Client: What chemical problem does this site pose for a binder?

Consultant: The target is a four helix bundle protein from Chloroflexales, possibly one domain of it. The site is a loop and its flanking helices, where greasy side chains sit among charges and exposed backbone. A binder has to cover the former while giving the latter polar partners. Every structure and outcome here is computed, and no affinity has been measured.

Client: I have a nanobody, numbered sequentially rather than by an antibody scheme.

Target: MTPFEQQLMERLEDYALRIIAVYNALPDYPASGHQVAQVLGKQLLRSGTSVGANYAEAIRSHSLADKAARQQICIKELEETAYWLRLLVKADLIAALRLESLLAETSELTAIFVASVCKLKNET

Starting nanobody: QVKLEESGGGLVQAGGSLRLSCAASGRTSSLSDMGWFRQTPGKERELVAAIGRTGRSIHYADSVKGRFTISRDNAKSTVYLQMNSLKPEDTAVYYCAAYDYKTRKTYWGPGTQVTVSS

Co-folded model of the target and the binder:
């Protein structure tokens, strides 16, 4: 694993922990909206934690095509995660001001994977 | 397209109270949550309190829980921060912030100084 890959894996683990923190901050029983928050929060947890899992698979791949395909999945999971975060904000289940840095990180990670996929496709 | 104007900052003795206000003007129909950040020299801006569009979601930094109360008046597009039991470590520039759903941007006020003397 290269230094870049090691640093990105650590960044994705931190990202996953930040997603978990959002889930834990959502309304819980008996607060108003807790049932909706649990449903949407589970979707957020799945997509947000799947980014690192798919990147770990990309690192282990020996095929450039499979590395690119796995990182396309990382992009999809990041886009879905952004959707759930924005939906939680719009439903007033968590404030966007608490999520400013996380939404920015979501966009930055997406850009990293877009650039990486572009490089991998140019090498094939 | 959104302007934020803070008021109510100033100098106060430890244990005292201040009330900050922030009025939003311009295109306010797509504003979501509003809140307050603070910054001391040499440190990064920290979220103090936030309140969601309907008032359902309210958040406080641990350092201010039980002492500060955030509220909003949507008819006036205004957010308030009641700061009680002020401590010298609450000394900072306080910035109003508002998130806009349509632009997906956070808008910032120019900031107001709060100074708590011992």
């Amino acid at each position: 694993m290269t230094p870049f890959e090691q640093q990105l894996m650590e960044r994705l683990e931190d990202y996953a922990l930040r997603i978990i923190a959002v889930y834990n901050a959502l309304p819980d029983y008996p607060a108003s909206g807790h049932q909706v928050a649990q449903v949407l929060g589970k979707q957020l947890l799945r997509s947000g934690t799947s980014v690192g899992a798919n990147y770990a698979e990309a690192i282990r791949s020996h095929s450039l095509a499979d590395k690119a395909a796995r990182q396309q999945i990382c992009i999809k999971e990041l886009e879905e995660t952004a959707y759930w975060l924005r939906l939680l904000v719009k439903a007033d289940l968590i404030a966007a001001l608490r999520l400013e840095s996380l939404l920015a990180e979501t966009s930055e990670l997406t850009a990293i994977f877009v650039a990486s996929v572009c490089k991998l496709k140019n090498e094939t | 397209q959104v302007k934020l104007e803070e008021s109510g900052g100033g100098l106060v003795q430890a244990g005292g109270s201040l009330r900050l206000s922030c009025a939003a003007s311009g295109r306010t129909s797509s504003l979501s949550d509003m809140g307050w950040f603070r910054q001391t020299p040499g440190k990064e801006r920290e979220l103090v309190a936030a309140i969601g569009r309907t008032g359902r979601s309210i958040h406080y930094a641990d350092s201010v829980k039980g002492r500060f109360t955030i509220s909003r008046d949507n008819a006036k597009s205004t957010v308030y921060l009641q700061m009680n039991s002020l401590k010298p470590e609450d000394t900072a520039v306080y910035y109003c912030a508002a998130y806009d759903y349509k632009t997906r941007k956070t808008y910032w006020g120019p900031g107001t100084q709060v100074t708590v003397s011992s």

How does it sit?

Consultant: Its CDR2 wraps target D92 in hydrogen bonds. Binder D33, F37, L47, A50 and A97 surround target L97, and binder H59 meets target R98. In CDR3, Y101 rests on target K90, and R104 lies against the similarly charged target R86.

Client: Does M34L/S57T help or hurt?

Consultant: It hurts predicted binding. In CDR1, either residue at 34 only grazes target L97. In CDR2, S57 hydrogen-bonds to target D92 and touches I94; threonine bonds to the D92 backbone and also reaches A95. Binder G55 and R56 lose their backbone bonds to D92, which may contribute. The starting design stays the running best.

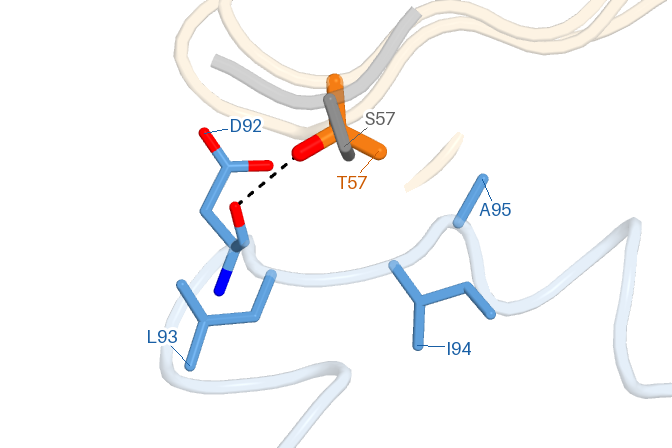
S57T beside target D92, L93, I94 and A95, with the old side chain gray, the new one orange and target residues blue. These views use one predicted model apiece and draw its polar contacts as dashes; the description keeps to bonds found in a majority of the models.

Client: What's the binding verdict on D33V/T54Y/Y101R?

Consultant: Very unfavorable: much weaker predicted binding, with no reliable pose. Binder D33 bonds to the backbone of target A96 and L97, which a valine side chain cannot do. Tyrosine brings bulk where T54 bonds to target D92, and arginine puts a positive charge by target K90, where Y101 packs. Any of these could be responsible.

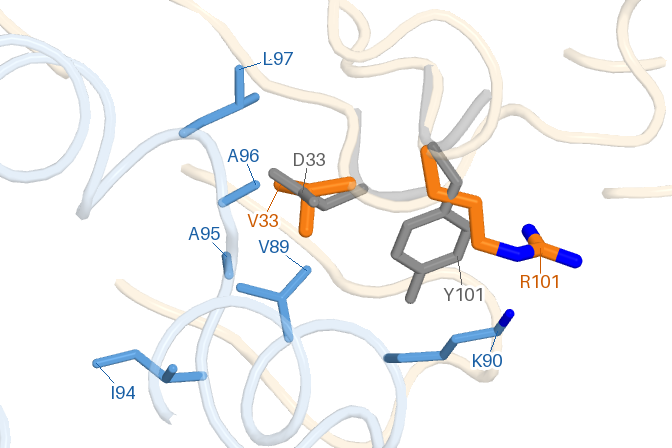
D33V and Y101R laid onto the earlier pose, near target K90, A95, A96 and L97.

Client: Predict the consequence of T54S/S57A for target engagement.

Consultant: Probably weaker engagement. Serine keeps the bonds from binder 54 to target D92 but loses threonine's packing. Alanine at 57 gives up its predecessor's bond to D92 and touches target L93 and I94. Binder G55, R56 and Y101 also shed contacts, so the trimmed loop may simply fit less snugly.

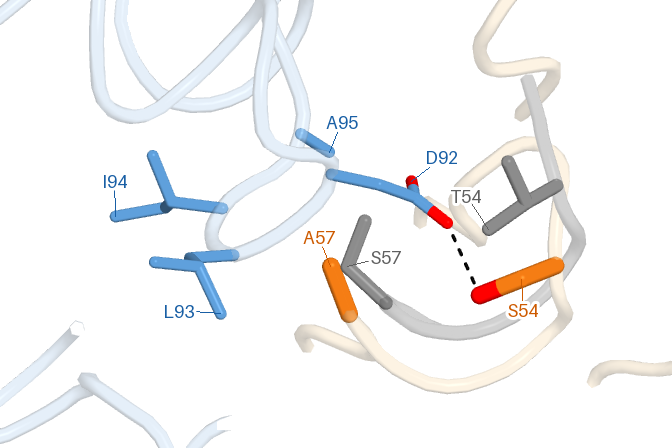
T54S and S57A beside target D92, L93, I94 and A95.

Client: What's the likely effect of S57R/Y101V?

Consultant: Likely a loss in binding. Binder R57 forms a salt bridge with target D92 but drops the contact with I94, while V101 no longer holds target K90. Binder D33 and T54 each lose a hydrogen bond, and R104 approaches K90, another like charge. The salt bridge apparently cannot cover those costs.

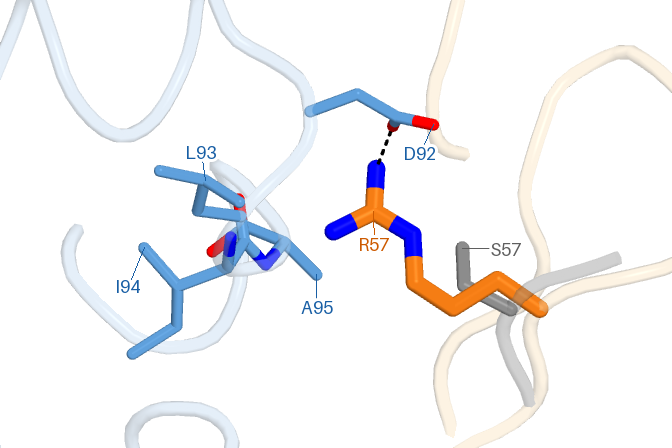
S57R near target D92, L93, I94 and A95, with the old binder laid onto the new pose.

Client: With A97Y/Y99M/T106E, is binding tightened or loosened?

Consultant: Greatly loosened, by the look of the prediction, which finds no convincing placement. In CDR3, A97 packs against target L97, Y99 against target A96, and T106 brushes target L97 and E100. Tyrosine may crowd the leucine, and the new glutamate may repel E100.

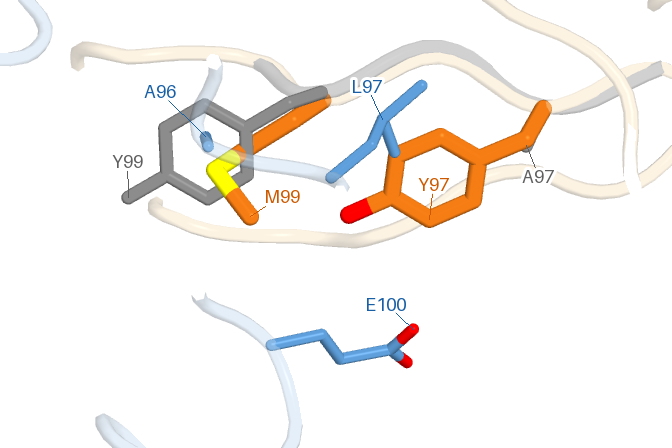
A97Y and Y99M laid onto the earlier pose, near target A96, L97 and E100.

Client: Does G55L/R104K help or hurt?

Consultant: It hurts badly in the prediction, leaving no trustworthy pose. Lysine preserves the positive charge that binder R104 holds near target R86. Binder G55 bonds to target D92 through its backbone, and since glycine allows turns that other residues strain to make, leucine may distort CDR2.

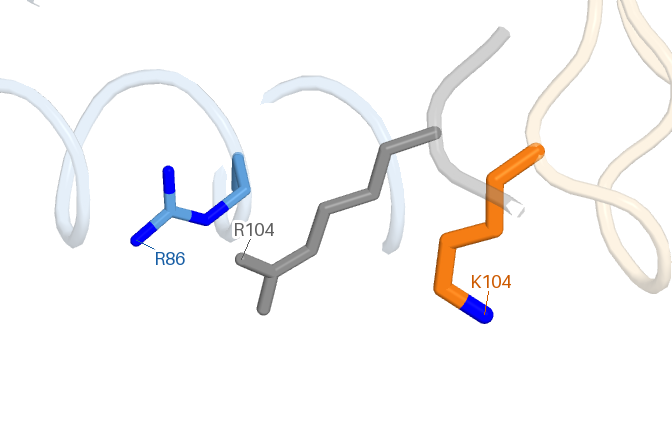
R104K beside target R86.

Client: What's the verdict on G55N/Y99V?

Consultant: Strongly unfavorable: far weaker computed binding and no settled pose. Valine removes the binder ring that lies on target A96, and asparagine replaces the glycine by target D92. That again suggests binder G55 matters, though neither variant changes it alone.

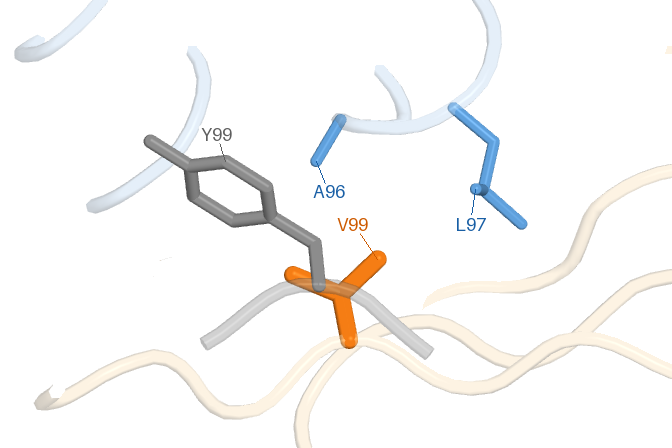
Y99V beside target A96 and L97.

Client: What does S32E/S57G/Y101L mean for engagement?

Consultant: Probably much weaker engagement, with the docking left uncertain. Binder S32 in CDR1, which skims target V89, acquires a charge. Position 57 loses the side chain serving target D92 and I94, and 101 loses its ring against target K90. Their separate costs are unknown, and the starting design remains the running best.

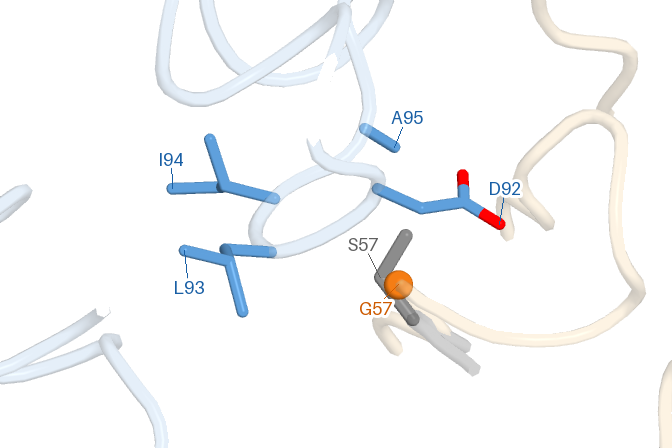
S57G beside target D92, L93, I94 and A95.

Client: What's the likely effect of S57V/K102R/T106I?

Consultant: Likely a gain in binding, making this the running best. Binder V57 trades a hydrogen bond to target D92 for packing on L93 and I94. I106 presses on target L97 and E100, which threonine hardly reaches, and neither residue at binder 102 makes a lasting contact. Added hydrophobic burial plausibly explains it. Binder G55 and R56 lose their backbone bonds to D92 here too, so those look dispensable.

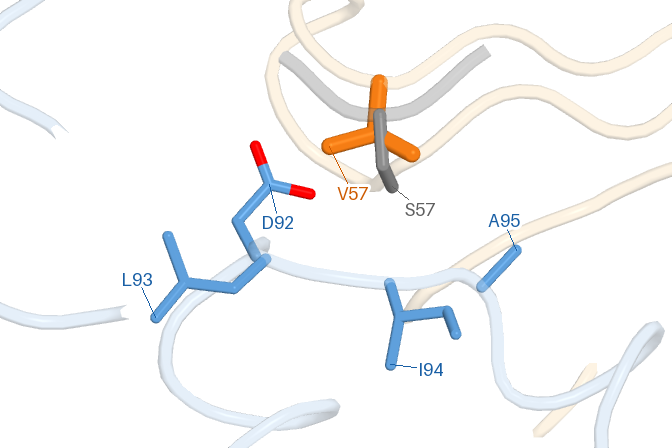
S57V beside target D92, L93, I94 and A95.

Client: With S32Y/V57R on top, is binding tightened or loosened?

Consultant: Tightened, according to the prediction, and both carry forward. Binder Y32 has no stable contact. R57 keeps valine's contacts with target L93 and I94, adds P27 and D92, and bonds to the backbone of target S32 and D92. Binder R53 gains a backbone bond to target V89, and Y99 reaches target L97, though binder D33 and L47 lose some contacts.

Arginine at 57 also appears in the weaker S57R/Y101V, where it only forms a salt bridge. Its value seems to depend on its surroundings and on lying along the target's loops.

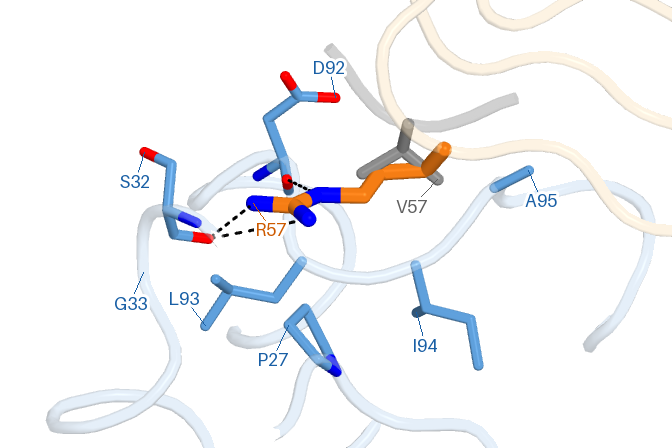
V57R among target P27, S32, D92, L93 and I94.

Client: Does G52R/A97W/R104T help or hurt?

Consultant: It hurts severely, and no dependable pose is predicted. Binder G52 sits just off target D92 and A95, and binder A97 now just off target L97. Those gaps may be too narrow for arginine and tryptophan. Threonine removes the like charge near target R86, but any benefit is hidden.

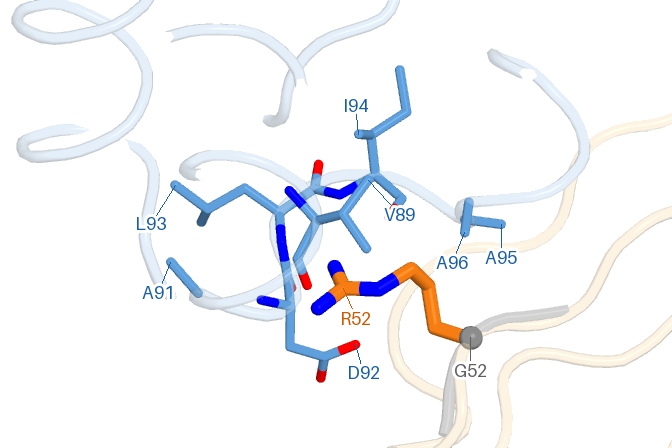
G52R laid onto the earlier pose, near target V89, D92, A95 and A96.

Client: What's the verdict on R57S/Y99D/R104E?

Consultant: Very unfavorable: much weaker predicted binding. Binder S57 bonds to the backbone of target D92 and I94 but loses arginine's reach to target P27, S32 and L93. D99 still touches target A96 and L97, placing a charge against nonpolar groups. E104 leaves target R86 instead of pairing with it. Binder D33 also nears the like-charged target D92, and A50 comes off L97.

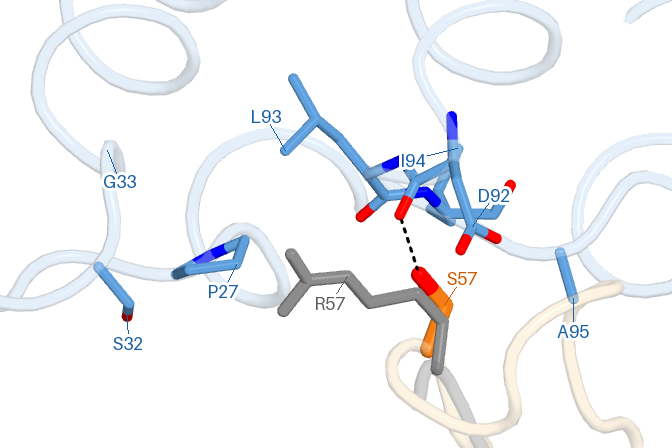
R57S among target P27, S32, D92, L93 and I94.

Client: Predict the consequence of A50P/R57L.

Consultant: Probably weaker engagement. Proline at binder 50 shifts from target L97 to A95 and R98. Leucine at 57 covers target D92 through A95 but cannot supply arginine's hydrogen bonds. Binder R53 gains a salt bridge to D92, yet R53, T54 and H59 each lose a bond, and D33 nears D92. Packing alone seems a poor substitute.

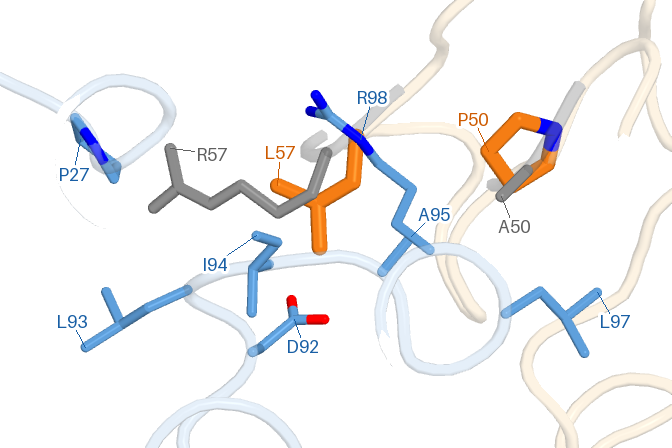
A50P and R57L near target P27, D92, I94, A95, L97 and R98.

Client: What's the likely effect of Y99S/R104G?

Consultant: Likely a gain in binding, so this becomes the running best. Binder S99 lets go of target A96 but still touches L97. Glycine removes the positive charge facing target R86, while binder R53 gains packing and a salt bridge with target D92. Relieved repulsion and better charge pairing may both contribute, though the mutations are not separated.

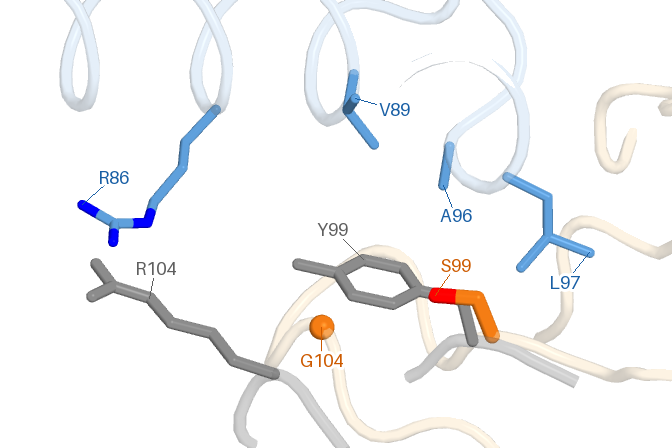
Y99S and R104G near target R86, V89, A96 and L97.

Client: With M34L/G35A/I51V, is binding tightened or loosened?

Consultant: Sharply loosened, it seems, with no credible pose predicted. Binder M34 and G35 only graze target L97, and I51 grazes target A95, so the contacts don't explain a loss this large. Such modest changes might disturb the nanobody's own packing or narrow the space for L97.

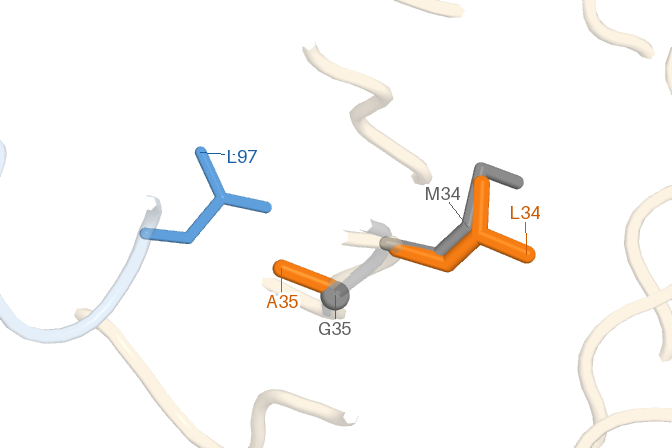
M34L and G35A laid onto the earlier pose, near target L97.

Client: Does G35Y/A50V help or hurt?

Consultant: It hurts predicted binding greatly, and the pose becomes unreliable. Binder G35 borders target L97 and A50 packs against it. Both replacements are larger, so they may fill the hollow that the leucine occupies.

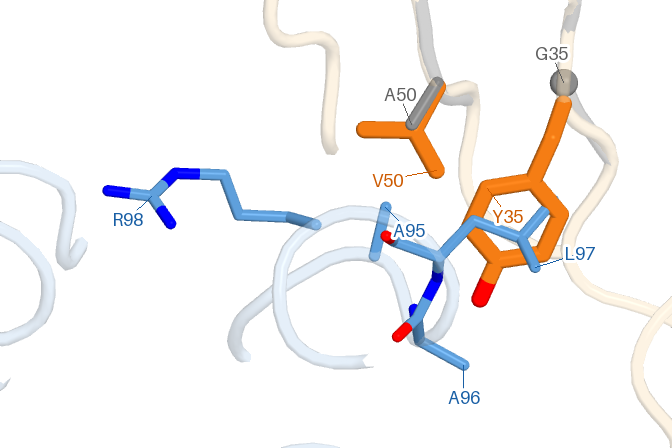
G35Y and A50V laid onto the earlier pose, near target A95, A96, L97 and R98.

Client: What's the verdict on D33E/A50E?

Consultant: Strongly unfavorable: far weaker computed binding, without a well-defined pose. Binder D33 packs on target A96 and bonds to its backbone, and glutamate may overshoot. At binder 50, glutamate would put both bulk and charge against target L97.

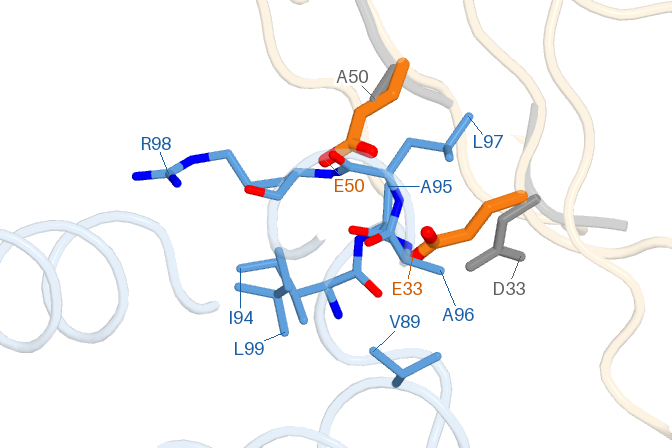
D33E and A50E laid onto the earlier pose, near target A95, A96, L97 and R98.

Client: What does D33E/R53H mean for engagement?

Consultant: Probably much weaker engagement, again with no clear placement. Binder R53 bonds to the backbone of target V89 and K90 and forms a salt bridge with D92; shorter, mostly neutral histidine is unlikely to do both. D33E may again upset the bond to target A96, but it never appears alone.

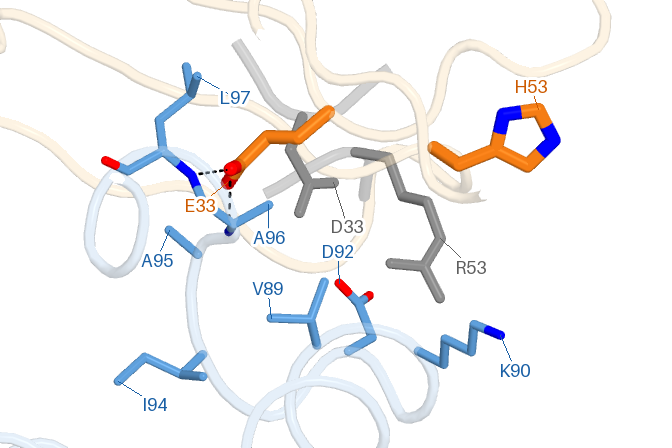
D33E and R53H near target V89, K90, D92, A96 and L97.

Client: Which design comes out ahead overall?

Consultant: The one carrying S32Y/S57R/Y99S/K102R/R104G/T106I. It is predicted to bind far better than the start, with a confidently modelled interface.

Final nanobody: QVKLEESGGGLVQAGGSLRLSCAASGRTSSLYDMGWFRQTPGKERELVAAIGRTGRRIHYADSVKGRFTISRDNAKSTVYLQMNSLKPEDTAVYYCAASDYRTGKIYWGPGTQVTVSS

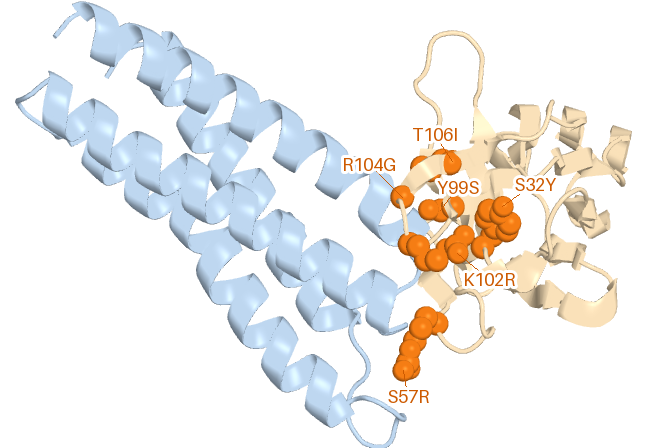
The final complex, with the target pale blue, the binder pale orange and side chains that differ from the start as orange spheres.

Client: So what does this target want from a binder?

Consultant: The predictions favor two anchors. Target D92 wants positive and hydrogen-bonding partners: salt bridges from binder R53 and R56, and a bond from T54. Binder R57 adds a long side chain that both packs along the target's loops and bonds to their backbone. Target L97 wants a roomy, largely nonpolar pocket, lined by binder F37, L47 and I106, with small residues at 35, 50, 97 and 99.

Around these, the predictions favor keeping binder D33 on the backbone of target A96, H59 on target R98, Y101 on target K90, and glycine at binder 52 and 55. They disfavor added bulk or acidic groups in the L97 pocket, and probably a positive charge facing target R86. Since every variant combines mutations, each single-position preference remains an inference.